# Design review: a minibinder against bacterial UPF0225 protein ETU37_19980

Target sequence: MGEPCPCGSGGPYVACCDPLHDGGAAATAEALMRSRYAAYALDRTDYVFRTWHPRTRPDDLTSAPMTWLGLDVLRTEDGGPDDDTGVVEFVARYQGPRGVERVHEVSRFERRAGRWVYVDGVVS

Starting binder sequence: GKAMKEFVKKWDEAVAKAKKISKEAQAEVKKLEKKGASQKAINKVKRGGRSYTNLLIKYIAQLYQ

All structures and changes in binding described here are computed predictions, and none has been checked by measurement.

## 1. K46R

The substitution K46R, in binder helix 2, leaves computed binding about the same. K46 rests against target T56 and D120. Arginine keeps those contacts and forms a salt bridge with D120, but also brings its positive charge near target R108, so attraction and repulsion may offset each other. The starting design remains the parent sequence, the best so far and the basis for the next variant.

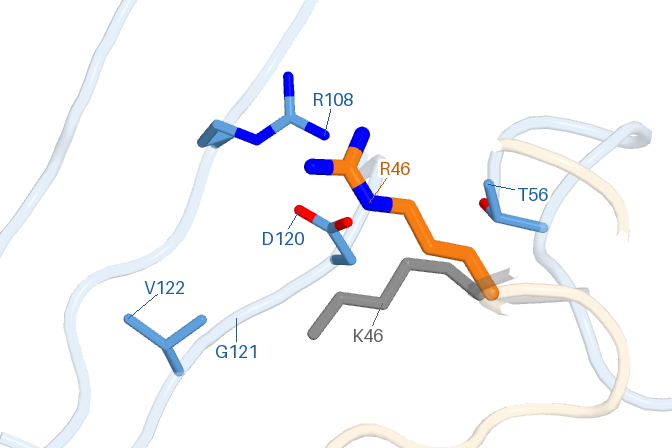
K46R beside target T56, R108 and D120, with the old side chain in gray, the new one in orange and target residues in blue. The close-ups each come from a single predicted structure, whose polar contacts are dashed; the description keeps to bonds found in a majority of the models.

## 2. W11R

W11R, in binder helix 1, is expected to hurt binding severely. The tryptophan lies against target Y94, G96, P97 and E101 and makes a hydrogen bond to E101. With arginine, the binder cannot be placed reliably on the target. Arginine could in principle pair with the glutamate, but it probably cannot replace a broad ring against the tyrosine, glycine and proline. W11 stays.

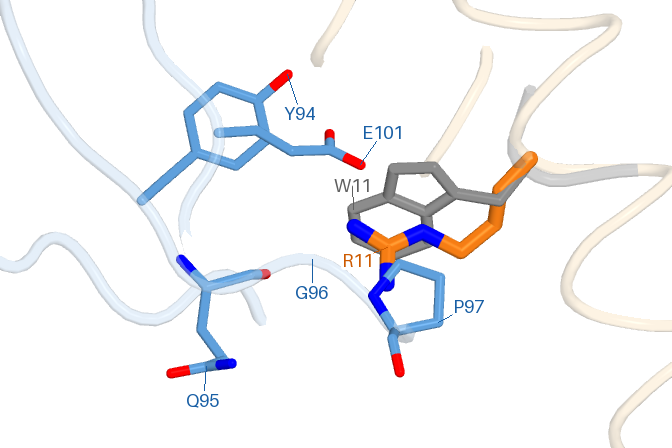
W11R, laid onto the earlier design's pose, with target Y94, G96, P97 and E101.

## 3. Q39M

Computed binding is essentially unchanged by Q39M in binder helix 2. The glutamine only grazes target R108, and methionine makes no lasting contact. The position appears too peripheral for this exchange of a polar side chain for a nonpolar one to matter, and the substitution is not kept.

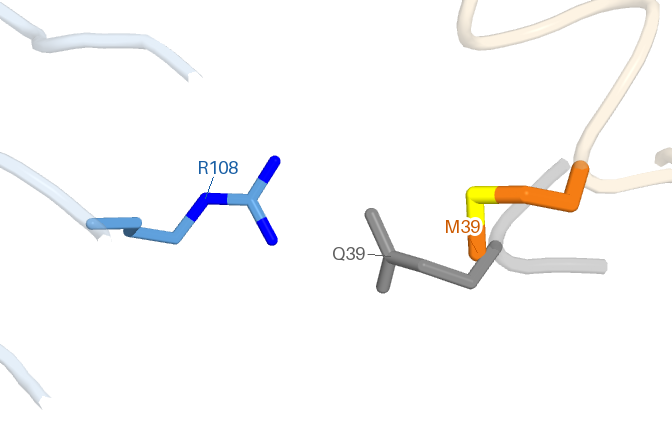
Q39M shown with target R108.

## 4. K19R

With K19R in binder helix 1, computed binding goes up. The lysine has no consistent partner, whereas arginine donates a hydrogen bond to the backbone of S124, the target's last residue. Elsewhere, binder K23 gains a hydrogen bond to the backbone of target V123 and binder N54 meets target P58, while the backbone bond between binder G49 and target T56 disappears.

Arginine's long reach and multiple donors suit an exposed backbone, although the benefit could also come from the accompanying shifts. K19R enters the parent sequence.

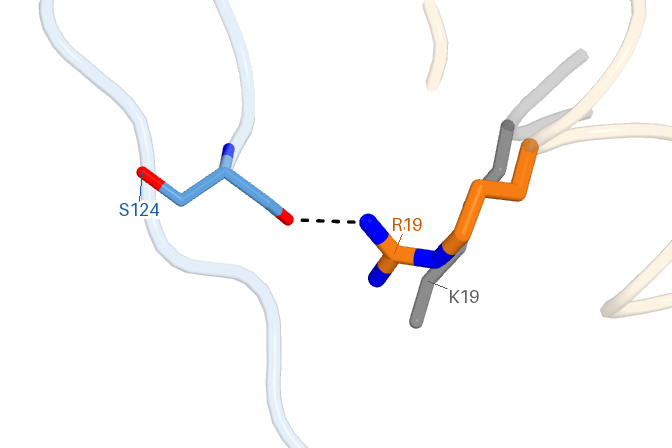
K19R shown with target S124.

## 5. W11G

Computed binding goes down sharply with W11G. Glycine has no side chain, so the tryptophan's contacts along target Y94, G96, P97 and E101 shrink to a faint touch on P97. Binder V8 also loses target P97, binder L56 loses target M66, and binder Q26 loses a hydrogen bond to the backbone of target V123.

Binder F7, R47 and I57 pick up target P97, R55 and M66, respectively, without making up the difference. The tryptophan seems both to cover its own patch and to help seat the rest of the binder, and it is retained.

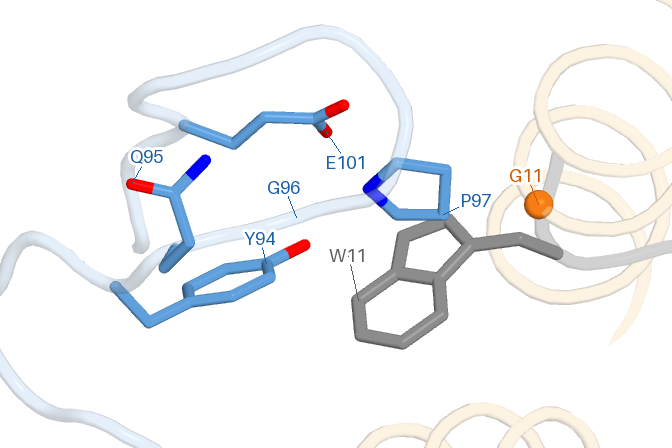
W11G shown with target Y94, G96, P97 and E101.

## 6. I60Y

I60Y, in binder helix 3, is expected to hurt binding. Isoleucine sits against target M66, and tyrosine reaches both M66 and P65. Binder F7, R47 and I57 gain contacts with target P97, R55 and T62, respectively. However, binder W11 no longer lies against target G96 and E101, and binder D12 moves away from the like charge of E101.

A plausible reading is that the larger ring shifts the binder enough to disturb W11, at a cost greater than the gains. The parent sequence keeps I60.

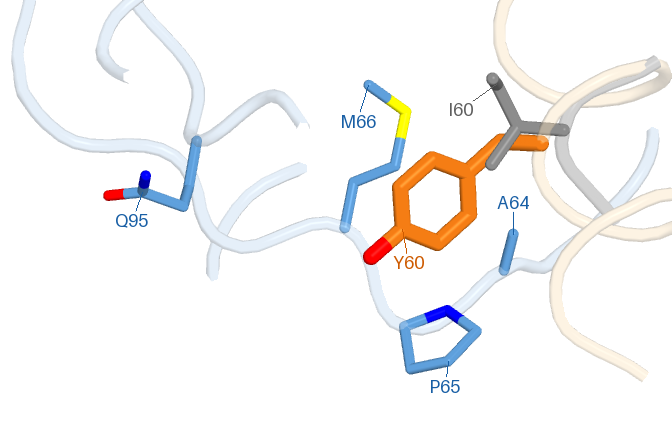
I60Y shown with target A64, P65, M66 and Q95.

## 7. G48I

G48I, in the loop between binder helices 2 and 3, makes little difference to computed binding. Glycine brushes target T56, R57 and P58, while isoleucine finds no stable partner for its added hydrophobic surface. Binder K23, R47 and S51 gain contacts with target V123, R57 and Y118, respectively, with no evident net benefit. The variant is set aside.

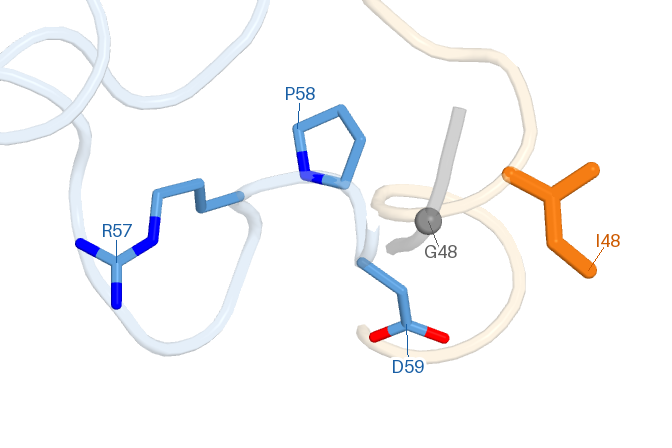
G48I shown with target R57, P58 and D59.

## 8. S51N and Y52F

Together, S51N in the binder loop and Y52F at the start of helix 3 are expected to help binding. Binder S51 touches target W52. Asparagine preserves that contact, and its longer amide side chain adds a hydrogen bond to target Y118. At binder position 52, phenylalanine covers target V103 and V123 just as tyrosine does. Binder W11 loses its close packing with target E101.

The new hydrogen bond is a reasonable explanation, but this variant alone cannot separate the substitutions. Both join the parent sequence.

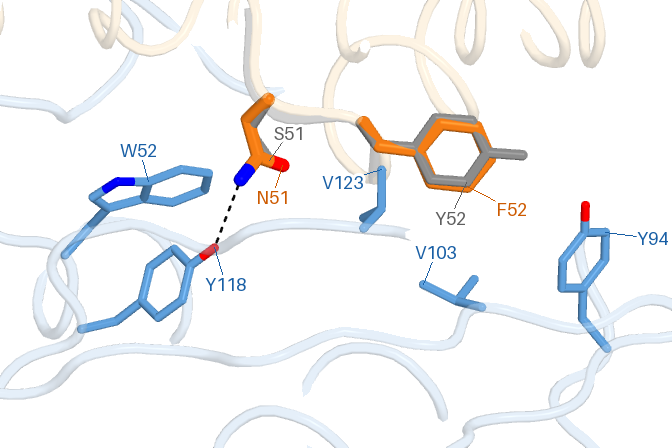
S51N and Y52F shown with target W52, Y94, V103, Y118 and V123.

## 9. F52Y

Restoring the binder's tyrosine with F52Y leaves computed binding about level. Either ring lies on target V103 and V123, and with tyrosine, binder W11 again rests against target E101. These valines appear to accept a ring with or without a hydroxyl, which points to S51N as the main source of the preceding gain. The parent sequence retains F52.

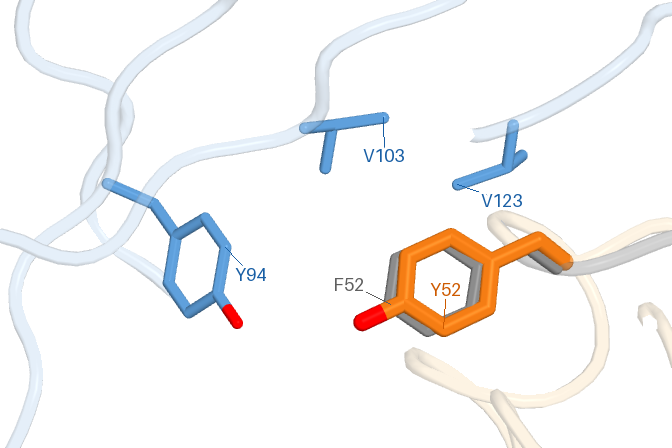
F52Y shown with target Y94, V103 and V123.

## 10. N51F

Computed binding goes down when the binder loop carries N51F. Phenylalanine keeps the contact with target W52 and reaches target D120, but cannot make asparagine's hydrogen bond to target Y118. Binder R47 also gains target R55, while binder I60 loses target M66.

Giving up a hydrogen bond and placing a nonpolar ring next to an aspartate is probably a poor exchange. N51 stays.

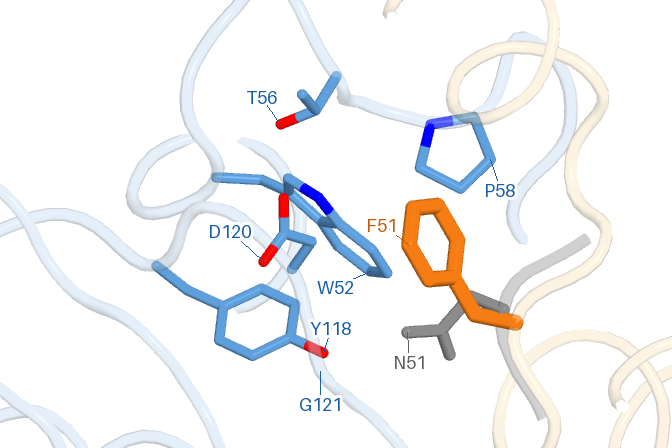
N51F shown with target W52, Y118 and D120.

## 11. V8A

V8A, in binder helix 1, is expected neither to help nor to hurt. Alanine still reaches target P97 and R98, the valine's partners, although binder I60 loses contact with target M66. A methyl group seems sufficient against this target loop, but it offers no advantage, so V8 remains.

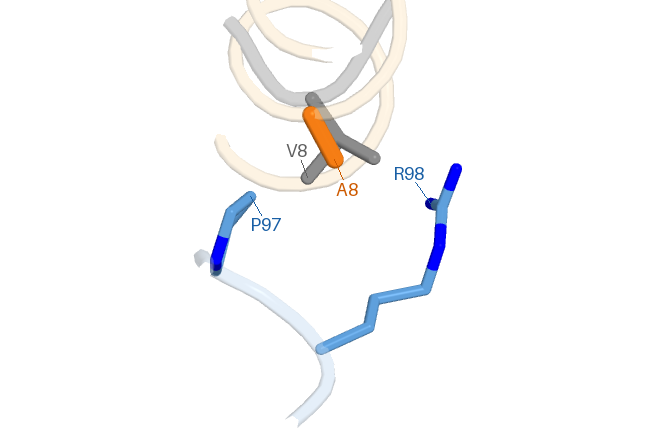
V8A shown with target P97 and R98.

## 12. F52Y and I57Y

Pairing F52Y with I57Y in binder helix 3 has no clear effect on computed binding. Binder residue 52 stays on target V103 and V123. Binder I57 contacts target Y40 and S63, and tyrosine extends this to target T62, A64, M66 and W68, with a hydrogen bond to W68. Binder W11 regains packing with target E101, binder R47 meets target R55 and bonds to its backbone, and binder I60 loses target A64.

Since F52Y alone is neutral, position 57 appears to tolerate a large ring. The contacts do not explain why the wider footprint brings no gain. Neither substitution is carried forward.

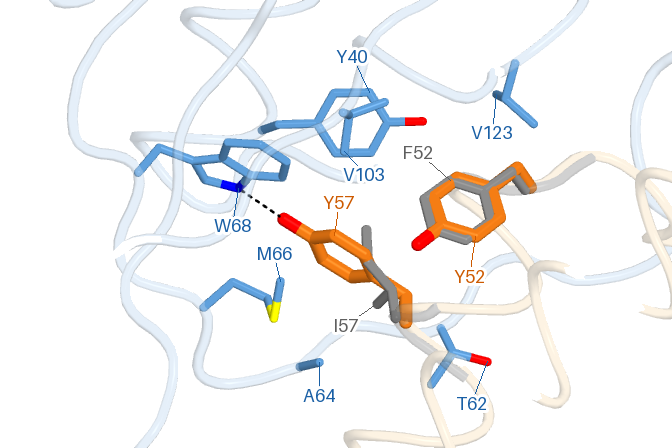
F52Y and I57Y shown with target Y40, T62, A64, M66, W68, V103 and V123.

## 13. N54F

Computed binding holds roughly steady with N54F in binder helix 3. Asparagine lies against target P58, and phenylalanine adds target L61. Proline and leucine are suitable neighbours for a nonpolar ring, yet the extra contact brings no apparent benefit. The parent sequence keeps N54.

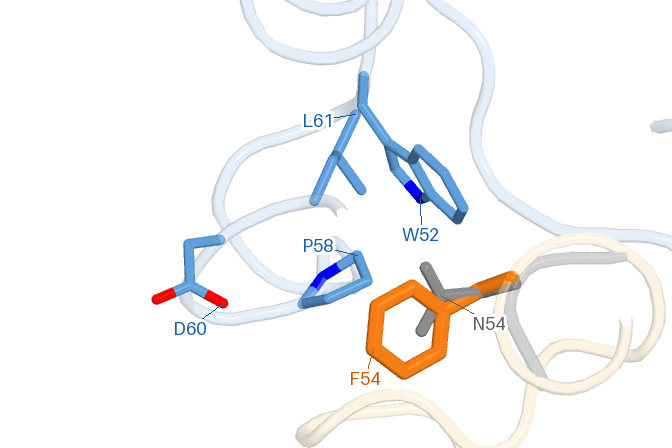
N54F shown with target W52, P58, D60 and L61.

## 14. W11K

W11K is expected to hurt binding greatly. In the parent sequence, the tryptophan covers target Y94, G96 and P97 and donates a hydrogen bond to target E101. Lysine retains only P97 and forms no salt bridge with E101. Binder R19 also loses its bond to the backbone of target S124.

Taken with the arginine and glycine variants, this suggests that the site needs the indole's flat surface and well-placed donor, which a flexible cation cannot supply. W11 is kept.

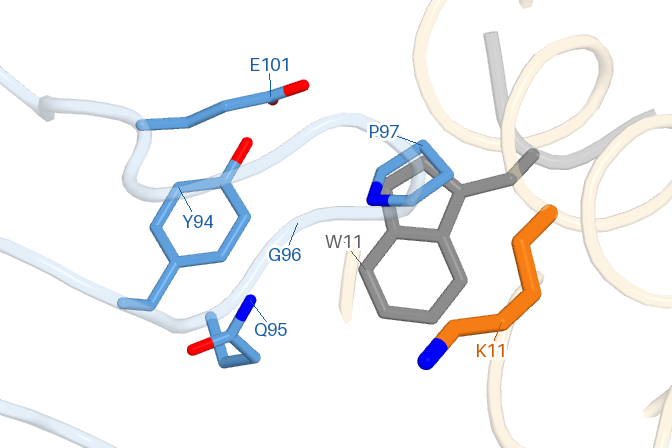
W11K shown with target Y94, G96, P97 and E101.

## 15. I60W

With I60W in binder helix 3, computed binding goes down. Isoleucine contacts target A64 and M66, whereas tryptophan contacts P65 and M66. Binder F7 gains target P97 and binder T53 gains target W68. Against that, binder W11 loses target G96, binder I57 loses target S63, and binder Q26 loses its hydrogen bond to the backbone of target V123.

Both aromatic substitutions at position 60 therefore separate W11 from target G96, supporting the inference that bulk here unsettles the fit nearby. I60 stays.

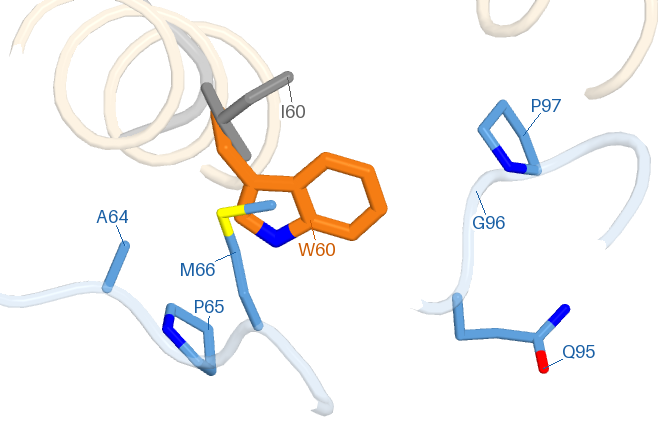
I60W shown with target A64, P65, M66, G96 and P97.

## 16. D12W

D12W, in binder helix 1, sends computed binding far down. The aspartate forms a salt bridge with target R98, despite lying near the like charge of target E101. The tryptophan variant has no dependable modelled placement, so its contacts cannot be read. Loss of the charge pair, the added bulk or both could be responsible. The parent sequence retains D12.

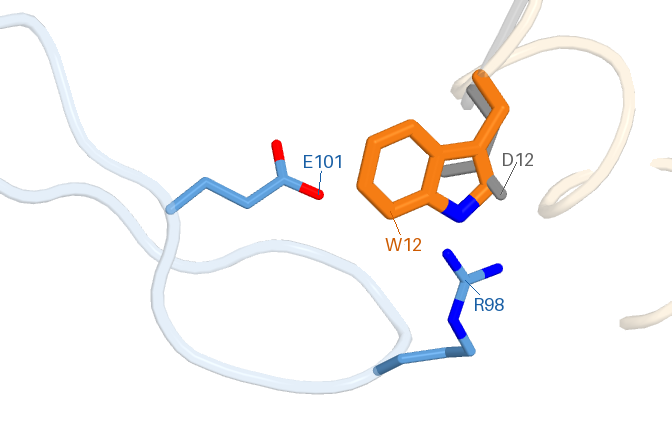
D12W, laid onto the earlier design's pose, with target R98 and E101.

## 17. R50Y

R50Y, in the binder loop, is expected to help binding. Arginine has no persistent contact with the target, and tyrosine only skims target D120, G121 and V122. The clearer change is at binder R47, which settles against target R55 and R57 and makes a hydrogen bond to the R55 backbone. Binder Q26 loses its bond to the backbone of target V123.

The benefit may be indirect: removing a positive charge near R47 could help that part of the binder approach the target's arginine-containing loop. R50Y is carried into the parent sequence.

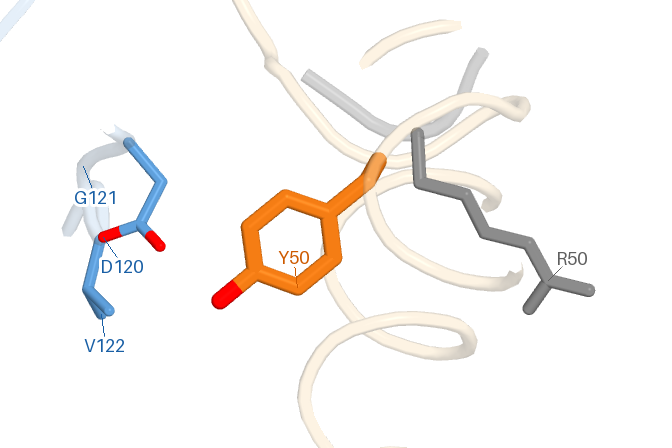
R50Y shown with target D120, G121 and V122.

## 18. R19L

R19L, in binder helix 1, leaves computed binding about where it is. The arginine's hydrogen bond to the backbone of target S124 gives way to a glancing contact between leucine and target V123. That bond thus appears dispensable in this background, and it may not account for the earlier gain from K19R. R19 is retained.

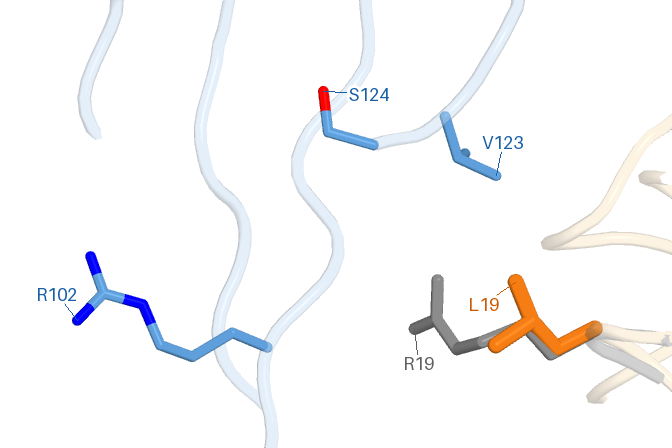
R19L shown with target R102, V123 and S124.

## The final design

The best design overall combines K19R, R50Y, S51N and Y52F. Its computed binding is far better than that of the starting design, and its interface is predicted with confidence.

Final binder sequence: GKAMKEFVKKWDEAVAKARKISKEAQAEVKKLEKKGASQKAINKVKRGGYNFTNLLIKYIAQLYQ

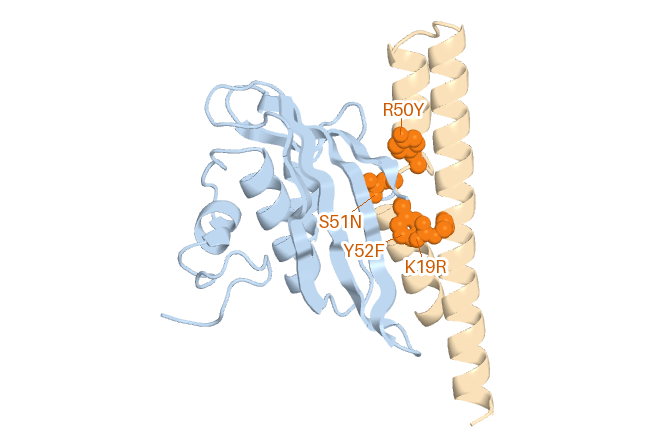
The whole final complex, with the target in pale blue, the binder in pale orange and the side chains that differ from the start as orange spheres.

## What this target wants from a binder

The predictions most strongly favor keeping binder W11 and D12. The tryptophan supplies a broad ring for target Y94, G96 and P97 and a hydrogen bond to target E101, while the aspartate pairs with target R98. Nearby, either valine or alanine serves at binder position 8. At position 19, arginine is favored over lysine, though leucine does about as well as arginine in the final background.

In the binder loop, the predictions favor asparagine at 51, within hydrogen-bonding reach of target Y118, and tyrosine over arginine at 50. Just before that loop in the final model, binder K46 pairs with target D120 and binder R47 lies along target R55 to R57.

Binder helix 3 provides largely hydrophobic contacts. Phenylalanine or tyrosine at 52 covers target V103 and V123, and isoleucine or tyrosine at 57 meets target Y40 and S63. Binder L56, which is not varied, rests on target M66 and Y94. Position 60 does better with isoleucine than with either large ring tried.

The predictions argue against replacing binder W11 with glycine or a cation, exchanging D12 for tryptophan, putting phenylalanine at 51, or placing a bulky aromatic at 60. Extra contact alone is a poor guide, since larger rings at binder positions 54 and 57 touch more of the target without raising computed binding.